Engineer: The target is a bacterial-like globin family protein from Methyloversatilis.

Target sequence: MTSGATRPPSMFQQIGGEAPLRRLVNAFYDIVETHPDGAPVHALHQHGFGVAHLREAQFEFLCGFLGGPRYYAERMGHANLRQMHAHVAISQEEIVSWLRCMVHAIEATDIPMDVAPKLMQHLTRAAEALKNRP

Starting nanobody sequence: QVQLQESGGGSVQAGGSLTLSCAASGYRRLSIEEGWFRQAPGKENEGVAAILVYYPDTTYADSVKGRFTISRDNAKDTVYLRMNSLKPEDTAIYYCASGKFNLKNRESARYWGQGTQVTVSS

Co-folded model of the target and the binder:
Amino acid sequence: MTSGATRPPSMFQQIGGEAPLRRLVNAFYDIVETHPDGAPVHALHQHGFGVAHLREAQFEFLCGFLGGPRYYAERMGHANLRQMHAHVAISQEEIVSWLRCMVHAIEATDIPMDVAPKLMQHLTRAAEALKNRP
Amino acid sequence: QVQLQESGGGSVQAGGSLTLSCAASGYRRLSIEEGWFRQAPGKENEGVAAILVYYPDTTYADSVKGRFTISRDNAKDTVYLRMNSLKPEDTAIYYCASGKFNLKNRESARYWGQGTQVTVSS
């Protein structure tokens, strides 16, 4: 094995890299637009200029966040989640909506089920950091 | 095989307290909600309390709000229902559930426990 024995694989590597992650992000936004659980997040997205910008931005951010290429930070000069969302009110309702949609997306895509709980733990920590309203 | 094992049921006088536990074991698919349903003699099954697995968001039936508290210990993969100020009408078999459900749509729950009896005497 050529991966160092003293260094576990990143979450990014464990989910299979860019292609699975892009499929996950696309499924997530499709679910946000169509599933009742997505209504609070969908409402936030409609405040902006459409979902397409959000898909690419979230993909780029999650790549770096999970230990892969730091596309978002390299393009934007930072990856500060709070700064990225300073202009958007995010409450518990939106956090719950986001997490529910992510569970649906994980189950609808090819994320390994033995990895999925760990992935959700990472995503939950990121989502909690975004909360800026009660 | 997935097993949900309830414990903590029993008999108590009105005004008393009980805490139910539900420990999950075995392989299971990713769940969104865990919670409790109950069935009293001669009545339909009703939702009692639910909690999200990944975020501490809780929902309660109106009949138990302020008296019951649901919580989850992620390290033990165990959900708890603390029942205070118990009333005779709380007498029922309590079932633990896991899946993608809400309190009004129990048919979406994927896994169920065998139930534990709670009896509240006046």

Analyst: All structures and binding effects discussed here are computed, and none is measured.

Engineer: Numbering each chain sequentially, is the nanobody's E33Q variant a weaker or stronger partner for the target?

Analyst: Weaker, the prediction suggests. E33, in CDR1, forms a salt bridge with the target's R100. Glutamine has a similar shape but no charge, and the variant has no reliable placement on the target. It probably gives up the bridge and gains nothing in return. The starting sequence remains our template, the best design so far.

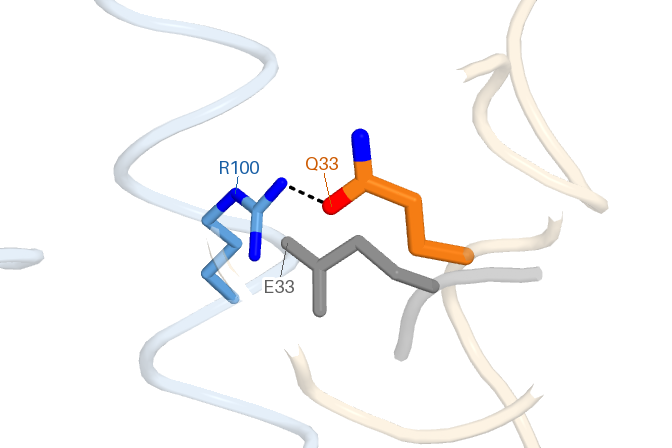
E33Q near the target's R100, with the old side chain in gray, the new one in orange and the target in blue. Dashes in these pictures mark polar contacts in a single prediction; the text goes by what most predictions agree on, which may be fewer bonds.

Engineer: Is binding worse or better with Y55N?

Analyst: Predicted to be worse. This CDR2 tyrosine lies against the target's Q92, I95, V96, L99 and E128, a partly hydrophobic patch. With asparagine, the binding arrangement becomes uncertain, plausibly because a small polar side chain cannot cover that surface. We keep the tyrosine.

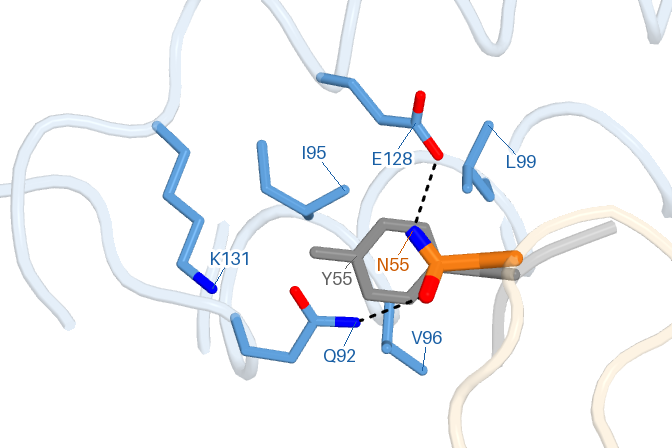
Y55N beside the target's Q92, I95, V96, L99, E128 and K131.

Engineer: Is binding enhanced by Y27S/Y55W?

Analyst: No, the computed binding is essentially unaltered. Position 27, in CDR1, only grazes the target's M113 with either side chain. Tryptophan at 55 retains contact with the target's Q92, I95, L99 and E128, trades V96 for K131, and hydrogen-bonds to Q92. Another large aromatic seems acceptable there, though the paired edits could mask each other. Neither is carried forward.

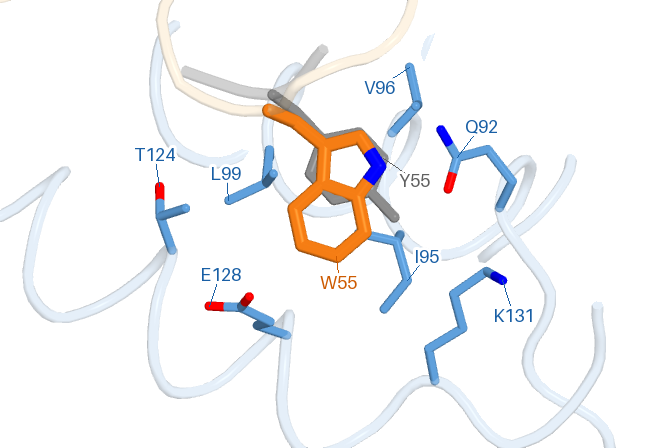
Y55W among the target's Q92, I95, V96, L99, T124, E128 and K131.

Engineer: Does E107D, in the nanobody's CDR3, make a weaker or stronger partner?

Analyst: Apparently neither, as modelled. The nanobody's E107 has no lasting contact with the target, and neither does the shorter aspartate, which keeps the charge. The template stays as it is.

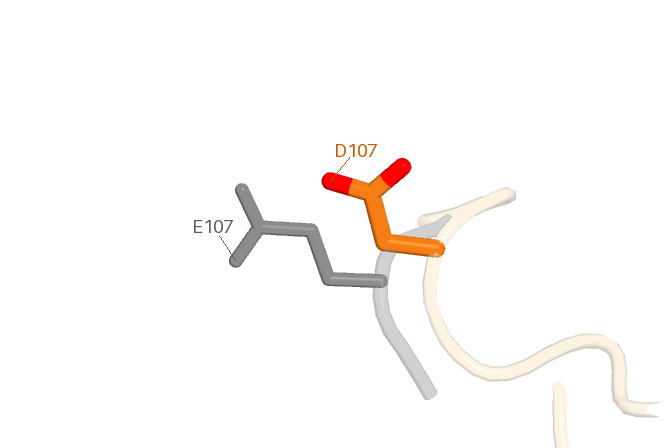
The nanobody's E107D edit, with no target residue close enough to be drawn.

Engineer: Is binding worse or better with L52S?

Analyst: Worse, according to the prediction. L52, in CDR2, rests against the target's V96, a pairing of two nonpolar side chains. Serine leaves the complex poorly defined, likely because it is too small and polar to replace that contact. Leucine stays.

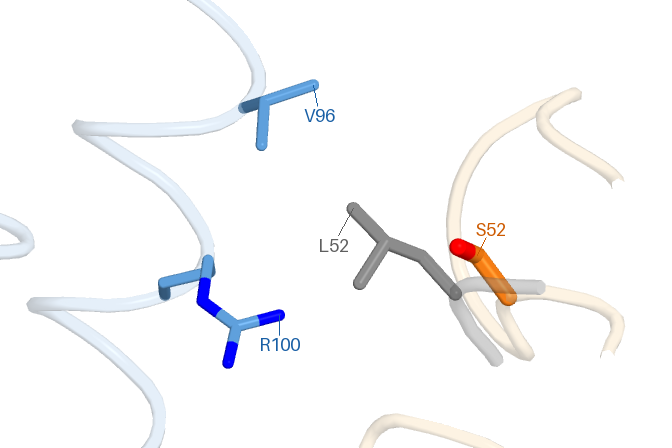
L52S near the target's V96 and R100.

Engineer: Does R29Y enhance binding?

Analyst: No, it is expected to be about the same. This CDR1 arginine merely brushes the target's E107, and tyrosine finds no consistent partner. The positive charge appears to contribute little here, and the edit is not adopted.

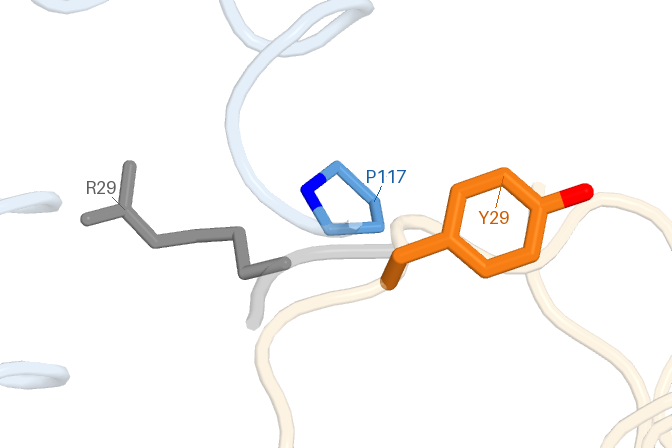
R29Y near the target's P117, with the old binder laid onto the new pose.

Engineer: Is the R28K variant a weaker or stronger partner?

Analyst: Stronger, it appears from the prediction. R28, also in CDR1, has no stable target contact, while lysine keeps the positive charge and just reaches the target's M113. So faint a contact doesn't explain the gain. R28K becomes part of the template.

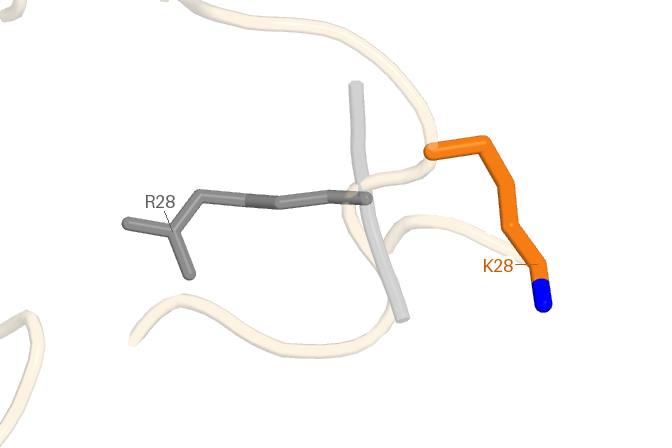
R28K, with no target residue near enough to be shown.

Engineer: Is binding worse or better with P56Q/D57G?

Analyst: Predicted to be far worse. In CDR2, P56 lightly touches the target's Q92, while D57 hydrogen-bonds to Q92 and sits against both it and V96. The variant has no dependable docking position. Glycine removes the hydrogen-bonding side chain, and both edits could loosen the loop, but their effects cannot be separated. We keep neither.

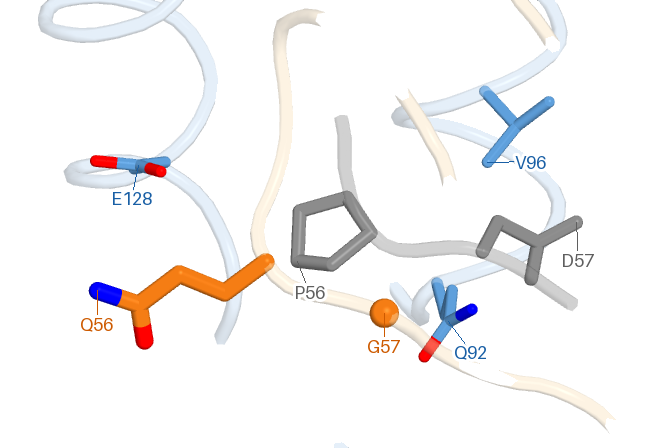
P56Q/D57G beside the target's Q92, V96 and E128.

Engineer: Is binding enhanced by E33L/K100L?

Analyst: Yes, the modelled binding is enhanced. Previously, the nanobody's E33 made its salt bridge with the target's R100, while K100, in CDR3, made another with the target's E107 and leaned on H104. Both bridges go. Now L33 contacts the target's V96, and L100 contacts V103 and hydrogen-bonds through the backbone to the target's R100.

The nanobody also shifts. Its I32 gains the target's V96 and L99, and its L52 moves from V96 to E128. Its Y54 loses a backbone hydrogen bond to the target's T124, and its Y55 leaves Q92.

Engineer: How does that square with E33Q?

Analyst: The charge at 33 is dispensable in this combination. Leucines may compensate by covering the target's exposed helical valines, which suits them better than it would glutamine. Neither edit is tested alone, so the credit is shared, and both enter the template.

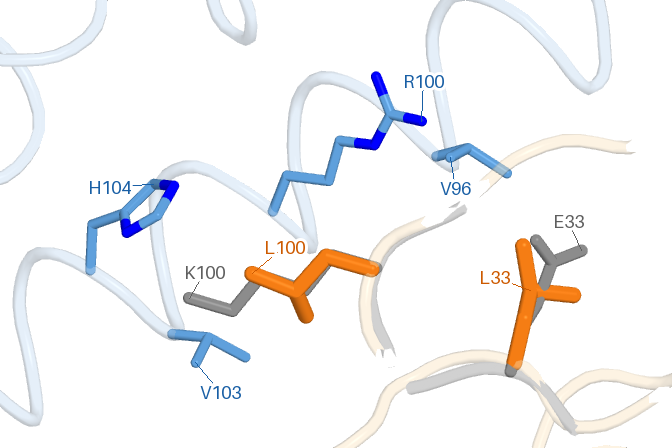
E33L/K100L with the target's V96, R100, V103 and H104, the old binder laid onto the new pose.

Engineer: Is L30M/Y55Q a weaker or stronger partner?

Analyst: Much weaker, by prediction. L30, in CDR1, nestles among the target's V103, I106, A116, P117 and M120, and Y55 now lies against the target's E128. The variant lacks a convincing fit. Flexible methionine may fill the hydrophobic patch less well, and glutamine removes the aromatic ring, as asparagine did. Either or both could be responsible, and the template is unchanged.

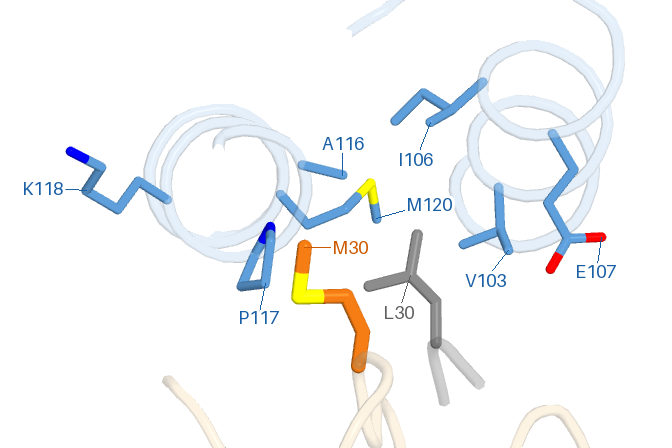
L30M among the target's V103, I106, E107, A116, P117, K118 and M120.

Engineer: Is binding worse or better with R110K?

Analyst: Far worse, as computed. R110, in CDR3, forms a salt bridge with the target's E107, the former partner of the nanobody's K100. Lysine retains the charge, yet no trustworthy placement emerges. Arginine's longer reach and broad, flat hydrogen-bonding group may be what this pairing needs, so it stays.

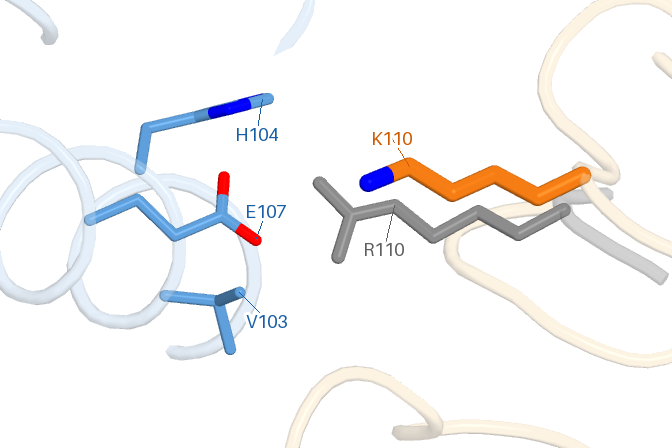
R110K near the target's V103, H104 and E107.

Engineer: Does L52Y enhance binding?

Analyst: No, predicted binding is greatly diminished. L52 sits against the target's E128 in this template, and with tyrosine the orientation of the nanobody is unresolved. The ring may be too bulky. Taken with L52S, this suggests a preference for a medium-sized nonpolar residue, and we retain leucine.

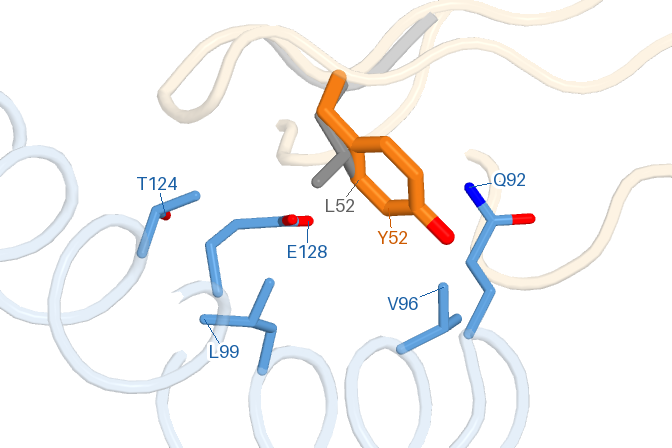
L52Y with the target's Q92, V96, L99, T124 and E128, the variant laid onto the earlier design's pose.

Engineer: Is the S108L variant a weaker or stronger partner?

Analyst: Far weaker, the prediction indicates. S108, in CDR3, makes only glancing contact with the target's D37 and R100. With leucine, how the proteins meet is unclear. A larger nonpolar group might crowd these charged residues or disturb the loop, though such light contacts don't establish the cause. Serine stays.

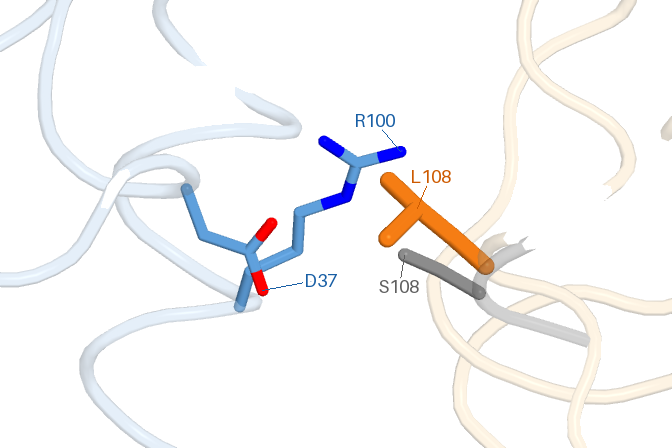
S108L near the target's D37 and R100, with the variant laid onto the earlier design's pose.

Engineer: Is binding worse or better with S31T?

Analyst: Better, as modelled. Neither serine nor threonine at this CDR1 position holds a contact with the target. Elsewhere, the nanobody's L52 gains the target's L99, while its I32 loses V96. Threonine's extra methyl group may adjust the loop, but the contacts offer no clear explanation. The template takes on S31T.

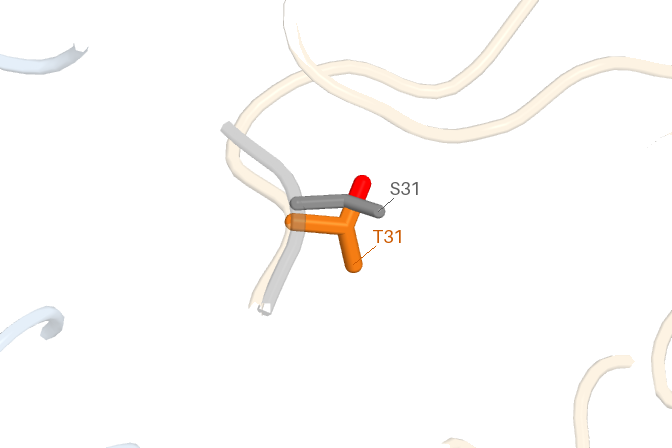
S31T, with no target residue within drawing range.

Engineer: Is binding enhanced by Y54R?

Analyst: No, it is predicted to be diminished. Y54, in CDR2, hydrogen-bonds to the backbone of the target's P117 and lies across M120, Q121 and T124. Arginine contacts the target's D114 instead, and the nanobody moves. Its R29 and L30 pick up the target's E107, L30 with a backbone hydrogen bond, but L30 loses M120 and I32 loses the target's L99 and R100. The new contacts apparently don't repay the loss of the ring and the neighboring packing. Tyrosine stays.

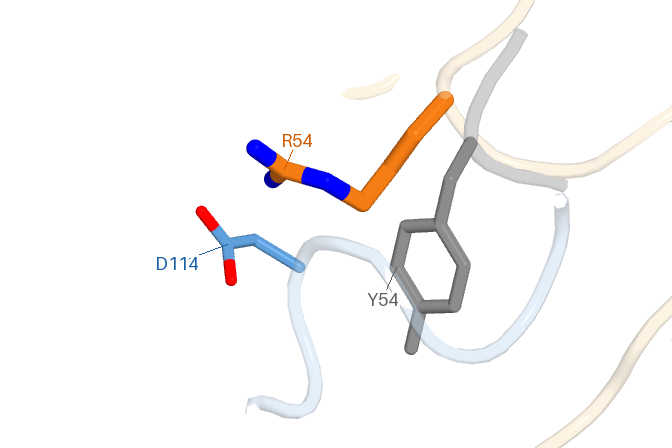
Y54R near the target's D114, with the old binder laid onto the new pose.

Engineer: Which design comes out best overall?

Analyst: The one carrying R28K/S31T/E33L/K100L. It is predicted to bind far better than the start, with a confidently modelled interface.

Final sequence: QVQLQESGGGSVQAGGSLTLSCAASGYKRLTILEGWFRQAPGKENEGVAAILVYYPDTTYADSVKGRFTISRDNAKDTVYLRMNSLKPEDTAIYYCASGLFNLKNRESARYWGQGTQVTVSS

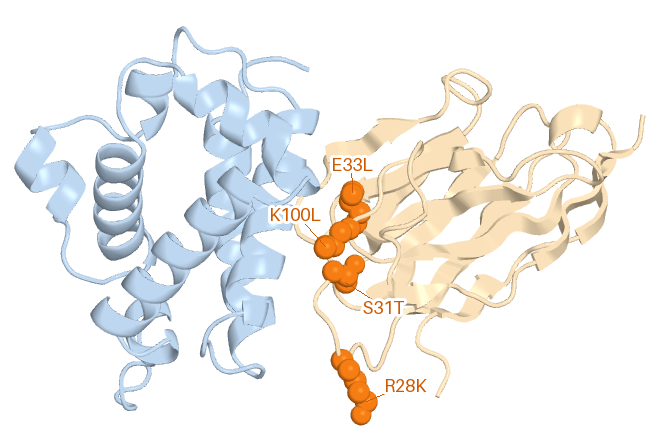
The whole final complex, with the target in pale blue, the binder in pale orange and side chains that differ from the start as orange spheres.

Engineer: What does this target want from a binder?

Analyst: The predictions favor nonpolar side chains over its largely helical face. The nanobody's L30 covers the target's patch from V103 and I106 to A116, P117 and M120, its I32 and L52 meet L99, and its L100 meets V103. Leucines at 33 and 100 are favored as a pair. So are aromatics in CDR2: tyrosine at 54 against the target's M120, Q121 and T124, and a large ring at 55 by E128.

Polar contacts complete the modelled interface. The nanobody's R110 pairs with the target's E107, its D57 pairs with K131 despite the like charge of nearby E128, and its D57 and T59 hydrogen-bond to Q92. Its L100 and F101 make backbone hydrogen bonds to the target's R100. Lysine at 28 and threonine at 31 are also preferred, for unclear reasons.

The predictions disfavor serine or tyrosine at 52, arginine at 54, asparagine at 55, leucine at 108, lysine at 110 and E33Q alone, along with the pairs P56Q/D57G and L30M/Y55Q.